Researcher: A lysine on one strand of the target faces an antibody aspartate. The target is a Listeria booriae protein containing an (S)-ureidoglycine aminohydrolase cupin domain.

Target: MSVLKVVKKPIIAKAVQFTGDNSFSINALIALCGSVDVYEECFFFKDGELFVRTLEGEFRVTKGSYVIKGNFNEFWAIKEHIFNETYEIT

Starting Fv: VH: QVQLQESGAELMKPGASVKLSCKTSGYTFTYYNMEWLKQRPGHGLEWVGEIDPLFGSTKYNEKFKGRATFTADTSSNMAYMQLSSLTTEDSAIYYCARREGLGSGRPLYWGQGTSVTVSS VL: DIVMTQSPSSLSVSAGEKVTLSCKSSQSLLFEYLGYNFLAWYQQKPGQAPKLLIYGASTRYSGVPDRFTGSGSGTDFTLTISSVQAEDLAVYYCQNTRSATPTFGAGTKLELK

Backbone model:
């Protein structure tokens, strides 16, 4: 077994910053999703915390995190500092 | 201001394919999804689907899946809909429209419509 | 798919009359978290593309005259024209904007006597 050396293909994505349980953030997530139905399929609140359903499981979206929409209509979240180090806003 | 200019009327035979175009101006093409809608005489409006010009990703109404194909050319600000295997039921006016606001498919800015007539 | 049912299918009135158009959805269009109804109304005059009149069930789009009033919530919605003008001759459509496949009603044709 060997460790592969890889480089990720560049892809363009859309992103929304989650600023907490408020109408601005939820409106932005619905817009990112394209419909309320997709929003409800992909996001849910549990114990007062927002979660996103990704291809790899359900993850908590912390206040300040960015929610990313990829080319295949998949969603994930990353913390603000990681977003700032790994994404450029174009 | 925002303008959507559609291609001219098409007279087609059953079994053929047609490609309709929608030229946009007055806004940043990649910032908004483009929707396509069908309106048959005596019938209401029907959503055919949409394309995100930024990604090229598409969604189709199941009624048209497999026959409708959307593309976008960001260098020319053009959206296209190709509809294959035409039947007389495809005779309609087809609109392109820019999607706006919250929720699914809310067309705000509309093209003038392209008439497609399919007859033997 | 959410089915949108409009009534009446057509309506003939005199200028200056008040008219009320009904739109009913097979499922609620209210998103309770936002208190927002994902319902729009469009006007289509003969030979023209549809134009947005009302969104969010009750919010007039810019430039829409005050005589147009949208109301209702959940599954029952109404478009009211308080004093019909000659220029209001059109077909009026409601649209579900909540679901991934947006759906339209069959329309109400408004004719002037």
């Amino acid at each position: 077994m060997s460790v592969l050396k890889v480089v990720k293909k560049p892809i363009i994505a859309k992103a929304v910053q989650f600023t907490g349980d408020n109408s601005f953030s939820i409106n932005a997530l619905i817009a990112l999703c394209g419909s309320v139905d997709v929003y409800e399929e992909c996001f849910f609140f549990k114990d007062g915390e927002l979660f996103v359903r990704t291809l790899e499981g359900e993850f908590r979206v912390t206040k300040g995190s960015y929610v990313i929409k990829g080319n295949f209509n998949e969603f994930w979240a990353i913390k603000e500092h990681i977003f700032n180090e790994t994404y450029e806003i174009t | 201001q925002v303008q959507l200019q559609e291609s001219g009327a098409e007279l087609m035979k059953p079994g053929a394919s047609v490609k309709l175009s929608c030229k946009t101006s007055g806004y940043t093409f990649t910032y908004y999804n483009m929707e396509w809608l069908k309106q048959r005489p005596g019938h209401g409006l029907e959503w055919v689907g949409e394309i995100d010009p930024l990604f090229g990703s598409t969604k189709y109404n199941e009624k048209f899946k497999g026959r409708a194909t959307f593309t976008a050319d960001t260098s020319s600000n053009m959206a296209y809909m190709q509809l294959s295997s035409l039947t007389t039921e495809d005779s309609a006016i087809y609109y392109c429209a820019r999607r706006e606001g919250l929720g699914s498919g809310r067309p705000l800015y509309w093209g003038q419509g392209t008439s497609v007539t399919v007859s033997s | 798919d959410i089915v949108m049912t409009q009534s009446p299918s057509s309506l003939s009135v005199s200028a200056g009359e008040k008219v009320t158009l009904s739109c009913k959805s097979s499922q609620s269009l209210l998103f309770e978290y936002l208190g927002y109804n994902f319902l729009a109304w469009y006007q289509q005059k003969p030979g023209q593309a549809p134009k947005l009149l009302i969104y969010g069930a009750s919010t007039r789009y810019s430039g829409v005259p005050d005589r147009f009033t949208g109301s209702g919530s959940g599954t029952d919605f109404t478009l009211t024209i308080s004093s019909v003008q000659a220029e209001d001759l059109a077909v009026y459509y409601c649209q579900n904007t909540r679901s991934a496949t947006p759906t339209f009603g069959a329309g109400t044709k408004l004719e002037l006597k």

How is the site arranged?

Modeller: That lysine is K14. The heavy chain covers it and neighbouring I12 and A13, while the light chain meets a largely helical surface from S23 to E40. Numbering is sequential along each chain, with H: for heavy, L: for light and no prefix for the target. Every structure and binding effect here, however believable, is computed rather than measured.

Researcher: With the starting design as the template, what does H:K59D do?

Modeller: It is predicted to bind more weakly. The CDR-H2 lysine only grazes C33 and V38, and the mutant cannot be placed reliably. Reversing the charge near an acidic helix may be unfavorable.

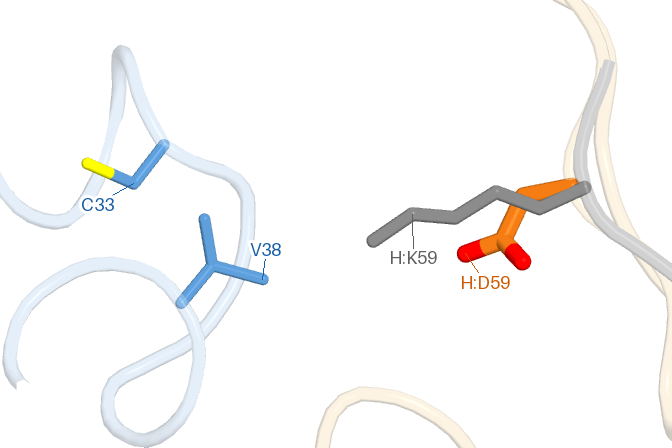
H:K59D, laid onto the template's pose beside C33 and V38, with the old side chain gray, the new one orange and target residues blue. The close-ups each come from a single predicted structure, whose polar contacts are dashed; the discussion ignores those that don't recur across predictions.

Researcher: And L:F31Y?

Modeller: The modelled interaction gets weaker. In CDR-L1, L:F31 nestles against I26, I30, V36 and Y39. Tyrosine yields no dependable pose, perhaps because its hydroxyl suits this greasy patch poorly.

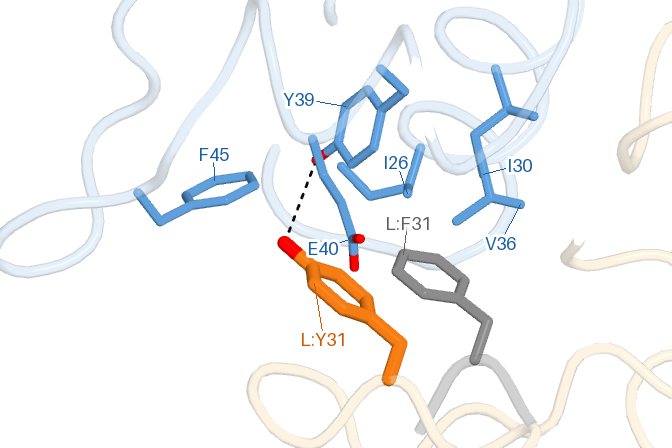
L:F31Y with target I26, I30, V36, Y39, E40 and F45.

Researcher: What about L:L34S/R98W?

Modeller: Predicted binding weakens, and the pose is uncertain. In the template, L:L34 in CDR-L1 rests on S23. L:R98 in CDR-L3 lies against V36, hydrogen-bonds to it backbone to backbone, and forms salt bridges with D37 and E40. Lost packing or lost charge could be responsible.

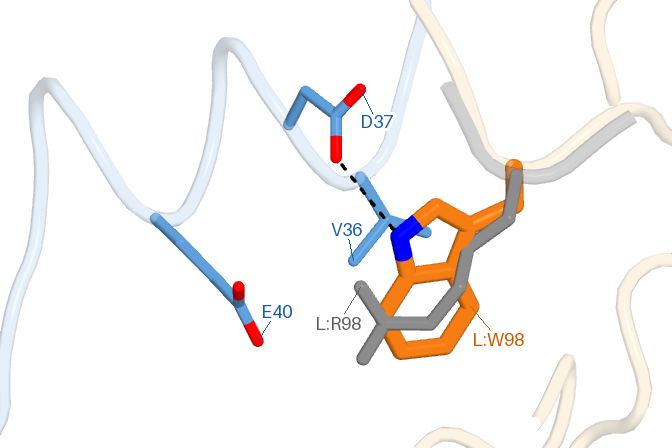
L:R98W with target V36, D37 and E40.

Researcher: H:G103K with L:L34I/R98I?

Modeller: This candidate is predicted to bind more weakly, with no settled placement. It puts a long side chain where CDR-H3 skims I30, G34 and S35, reshapes the residue on S23 and removes the arginine's charge. Their effects cannot be separated.

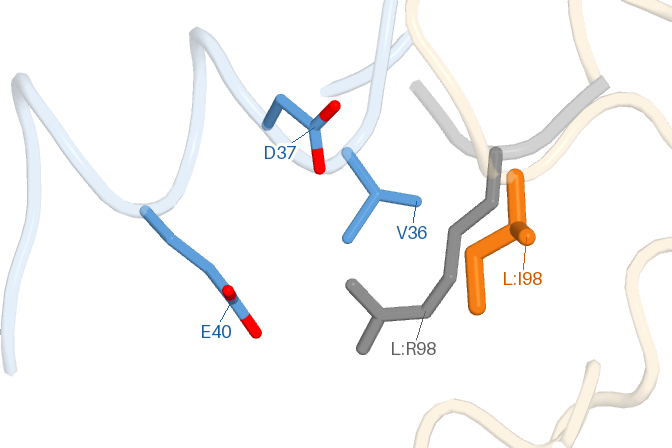
L:R98I beside target V36, D37 and E40.

Researcher: How does L:Y33F fare?

Modeller: The modelled interaction weakens. This CDR-L1 tyrosine leans on D21 and I26 and hydrogen-bonds to D21. Phenylalanine cannot make that bond, which may explain why its pose is unresolved.

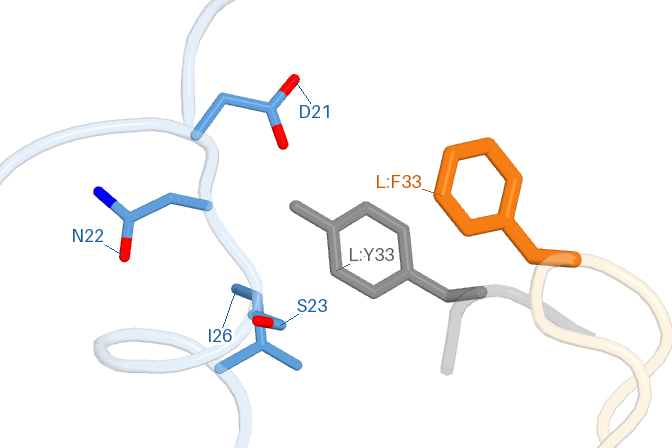
L:Y33F on the template's pose, near target D21, N22, S23 and I26.

Researcher: And H:D52Y?

Modeller: Weaker binding is predicted, without a trustworthy pose. This CDR-H2 aspartate forms the salt bridge with K14, and a bulky neutral ring cannot supply that charge pairing.

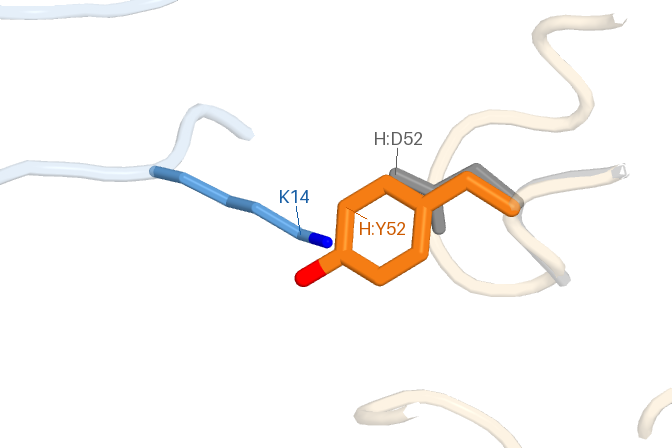
H:D52Y on the template's pose, with target K14.

Researcher: What happens with H:S57I?

Modeller: The modelled interaction gets weaker, and the placement is doubtful. The CDR-H2 serine has no consistent target contact in the template, so contacts do not explain this result.

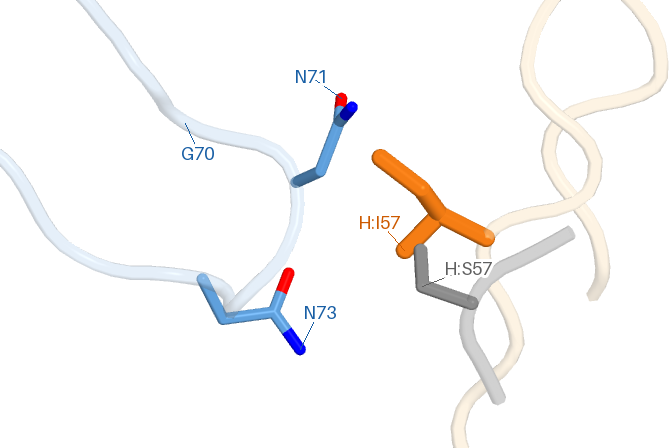
H:S57I with target G70, N71 and N73.

Researcher: H:L54N together with L:F31S?

Modeller: The pair is predicted to bind more weakly and has no clear pose. H:L54 in CDR-H2 ordinarily lies against I12 and K14, and L:F31 covers the hydrophobic helical patch. Polar replacements probably sacrifice packing, though either could dominate.

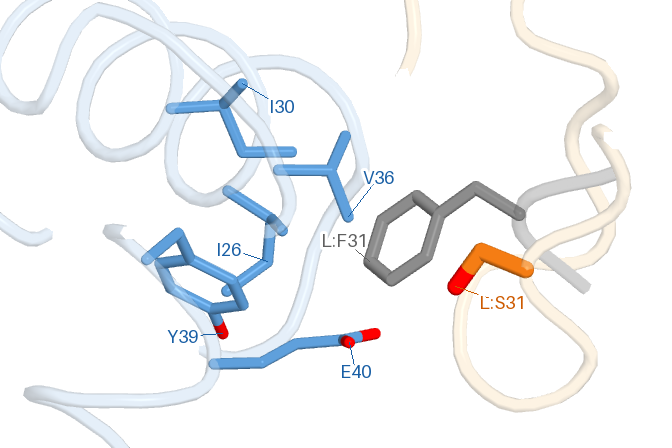
L:F31S with target I26, I30, V36, Y39 and E40.

Researcher: And H:L54E/L102F with L:F31H?

Modeller: Predicted binding is weaker, with the arrangement unresolved. Glutamate brings charge beside I12, phenylalanine enlarges the CDR-H3 residue resting on N27, and histidine offers the helical patch a more polar ring. No single mutation can be blamed.

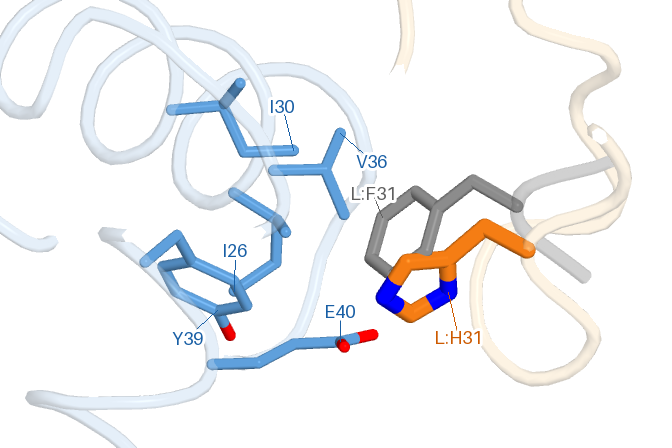
L:F31H beside target I26, I30, V36, Y39 and E40.

Researcher: What of H:F55S/L102Y?

Modeller: The modelled interaction weakens, and no convincing pose emerges. H:F55 in CDR-H2 spans I12, A13 and K14, which serine is probably too small to cover. Tyrosine also adds bulk near N27.

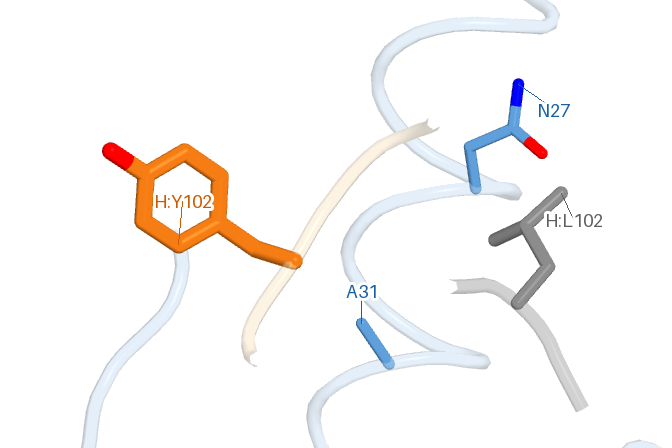
H:L102Y on the template's pose, near target N27 and A31.

Researcher: What does H:F55L/T58A do?

Modeller: It is predicted to bind much more tightly and becomes the template. Leucine keeps the contacts with I12, A13 and K14 and also reaches K69. H:A58 brushes N73, where threonine made no lasting contact, and neighbouring H:S57 gains a hydrogen bond to N73. CDR-H2 seems to sit better against the strands, though the mutations share the credit.

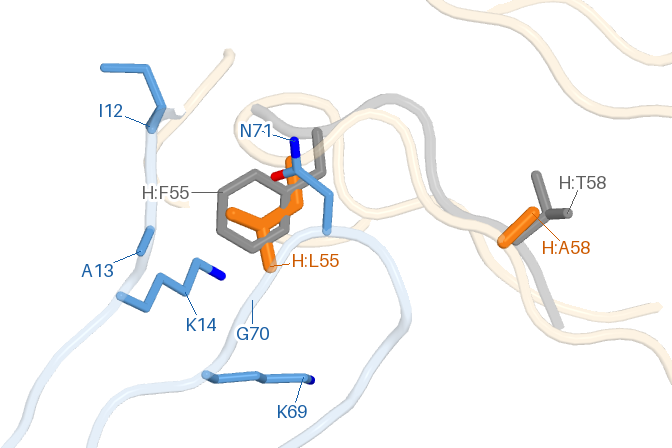
H:F55L/T58A with target I12, A13, K14, K69, G70 and N71.

Researcher: From there, H:L55R with L:Y33S?

Modeller: The modelled interaction gets far weaker, with no reliable pose. Arginine brings positive charge toward K14 and K69, where leucine fits. Serine gives up the tyrosine's packing on D21 and I26 and probably its hydrogen bonds to D21 and the N22 backbone. Either could be costly.

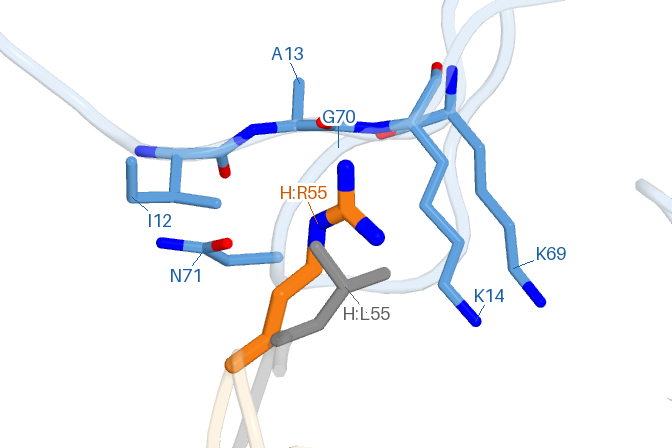
H:L55R on the template's pose, with target I12, A13, K14, K69, G70 and N71.

Researcher: And H:L102D?

Modeller: Tighter binding is predicted, so this becomes the template. By now the CDR-H3 leucine has no stable target contact, and aspartate only grazes A31. A polar residue may suit an exposed position, but the contacts leave the gain unexplained.

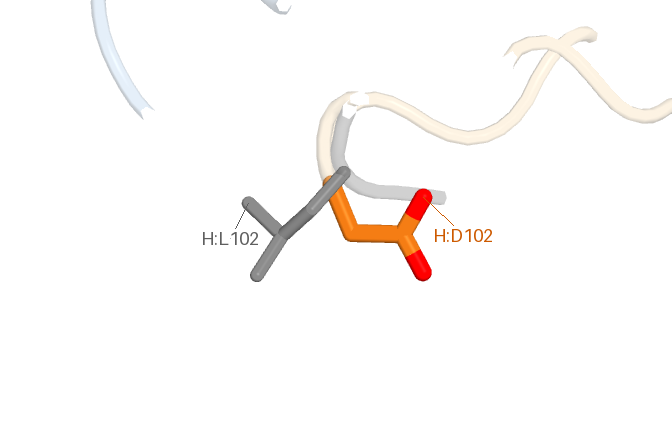
H:L102D, with no target residue close enough to be drawn.

Researcher: What about L:R98I alone?

Modeller: It is predicted to bind more weakly. Isoleucine preserves the packing on V36 and the backbone hydrogen bonds with V36 and D37, but loses the salt bridges to D37 and E40. That points to the positive charge as what matters.

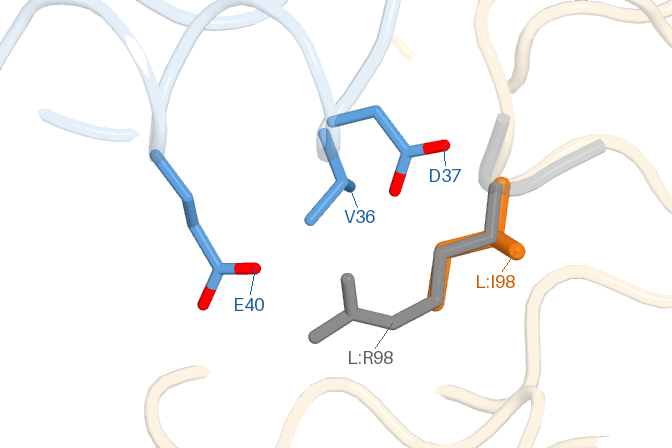
L:R98I with target V36, D37 and E40.

Researcher: H:G105P with L:F38Y?

Modeller: The modelled interaction becomes much weaker, and the pose is uncertain. The CDR-H3 glycine skims G34, and proline would restrict its backbone. Tyrosine adds a hydroxyl to the CDR-L1 ring resting on V36. This pair alone cannot show which is responsible.

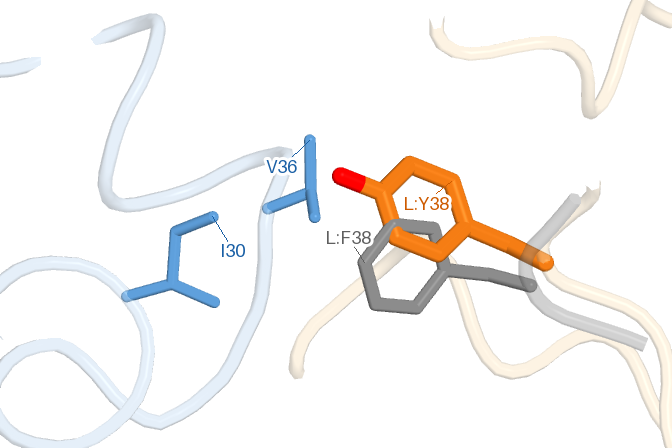
L:F38Y on the template's pose, near target I30 and V36.

Researcher: And H:S104E with L:F38Y/A100S?

Modeller: This candidate is predicted to bind more tightly and becomes the template. H:E104 in CDR-H3 brushes G34, where serine has no persistent contact. L:Y38 still rests on V36, and L:S100 in CDR-L3 grazes S35, D37 and V38 as alanine does. Elsewhere, H:R99 gains packing on G34, while L:Y33 stops packing on D21. No one mutation earns the credit, but tyrosine's acceptance here suggests that proline caused the previous loss.

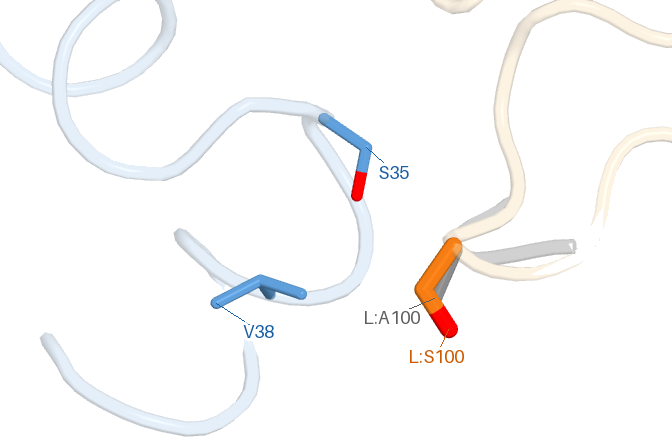
L:A100S with target S35 and V38.

Researcher: Which design is best overall?

Modeller: That one, carrying H:F55L/T58A/L102D/S104E and L:F38Y/A100S. It is predicted to bind much more tightly than the start, with moderate confidence in the interface.

Final Fv: VH: QVQLQESGAELMKPGASVKLSCKTSGYTFTYYNMEWLKQRPGHGLEWVGEIDPLLGSAKYNEKFKGRATFTADTSSNMAYMQLSSLTTEDSAIYYCARREGDGEGRPLYWGQGTSVTVSS VL: DIVMTQSPSSLSVSAGEKVTLSCKSSQSLLFEYLGYNYLAWYQQKPGQAPKLLIYGASTRYSGVPDRFTGSGSGTDFTLTISSVQAEDLAVYYCQNTRSSTPTFGAGTKLELK

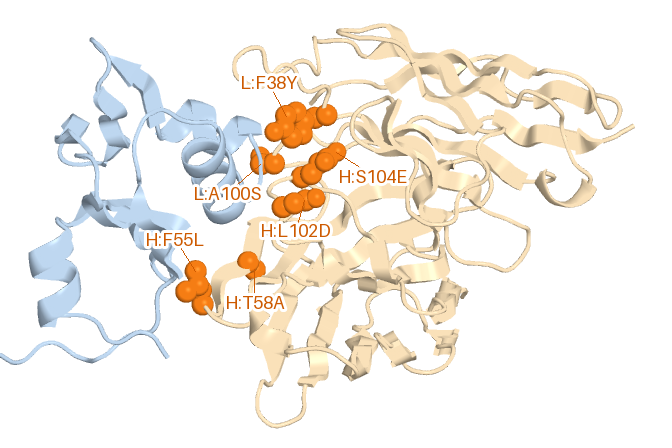
The final complex, with the target pale blue, the binder pale orange and side chains that differ from the start as orange spheres.

Researcher: What does this target want from a binder?

Modeller: The predictions favor complementary charges alongside hydrophobic packing. Around K14, that means aspartate at H:52, leucines at H:54 and H:55, and serine at H:57 to hydrogen-bond with N73. H:R99 bonds to the G34 backbone, while nearby H:102 does better as aspartate than leucine.

On the helical side, they favor phenylalanine at L:31 against I26, I30, V36 and Y39, tyrosine at L:33 for its bond to D21, leucine at L:34 on S23, an aromatic ring at L:38 on V36, and arginine at L:98 for D37 and E40.

They argue against removing either charged anchor, adding polarity at L:31, dropping the L:Y33 hydroxyl, or placing isoleucine at H:57 or aspartate at H:59. Serine or arginine at H:55 and proline at H:105 also look worth avoiding, though those appear only in combinations.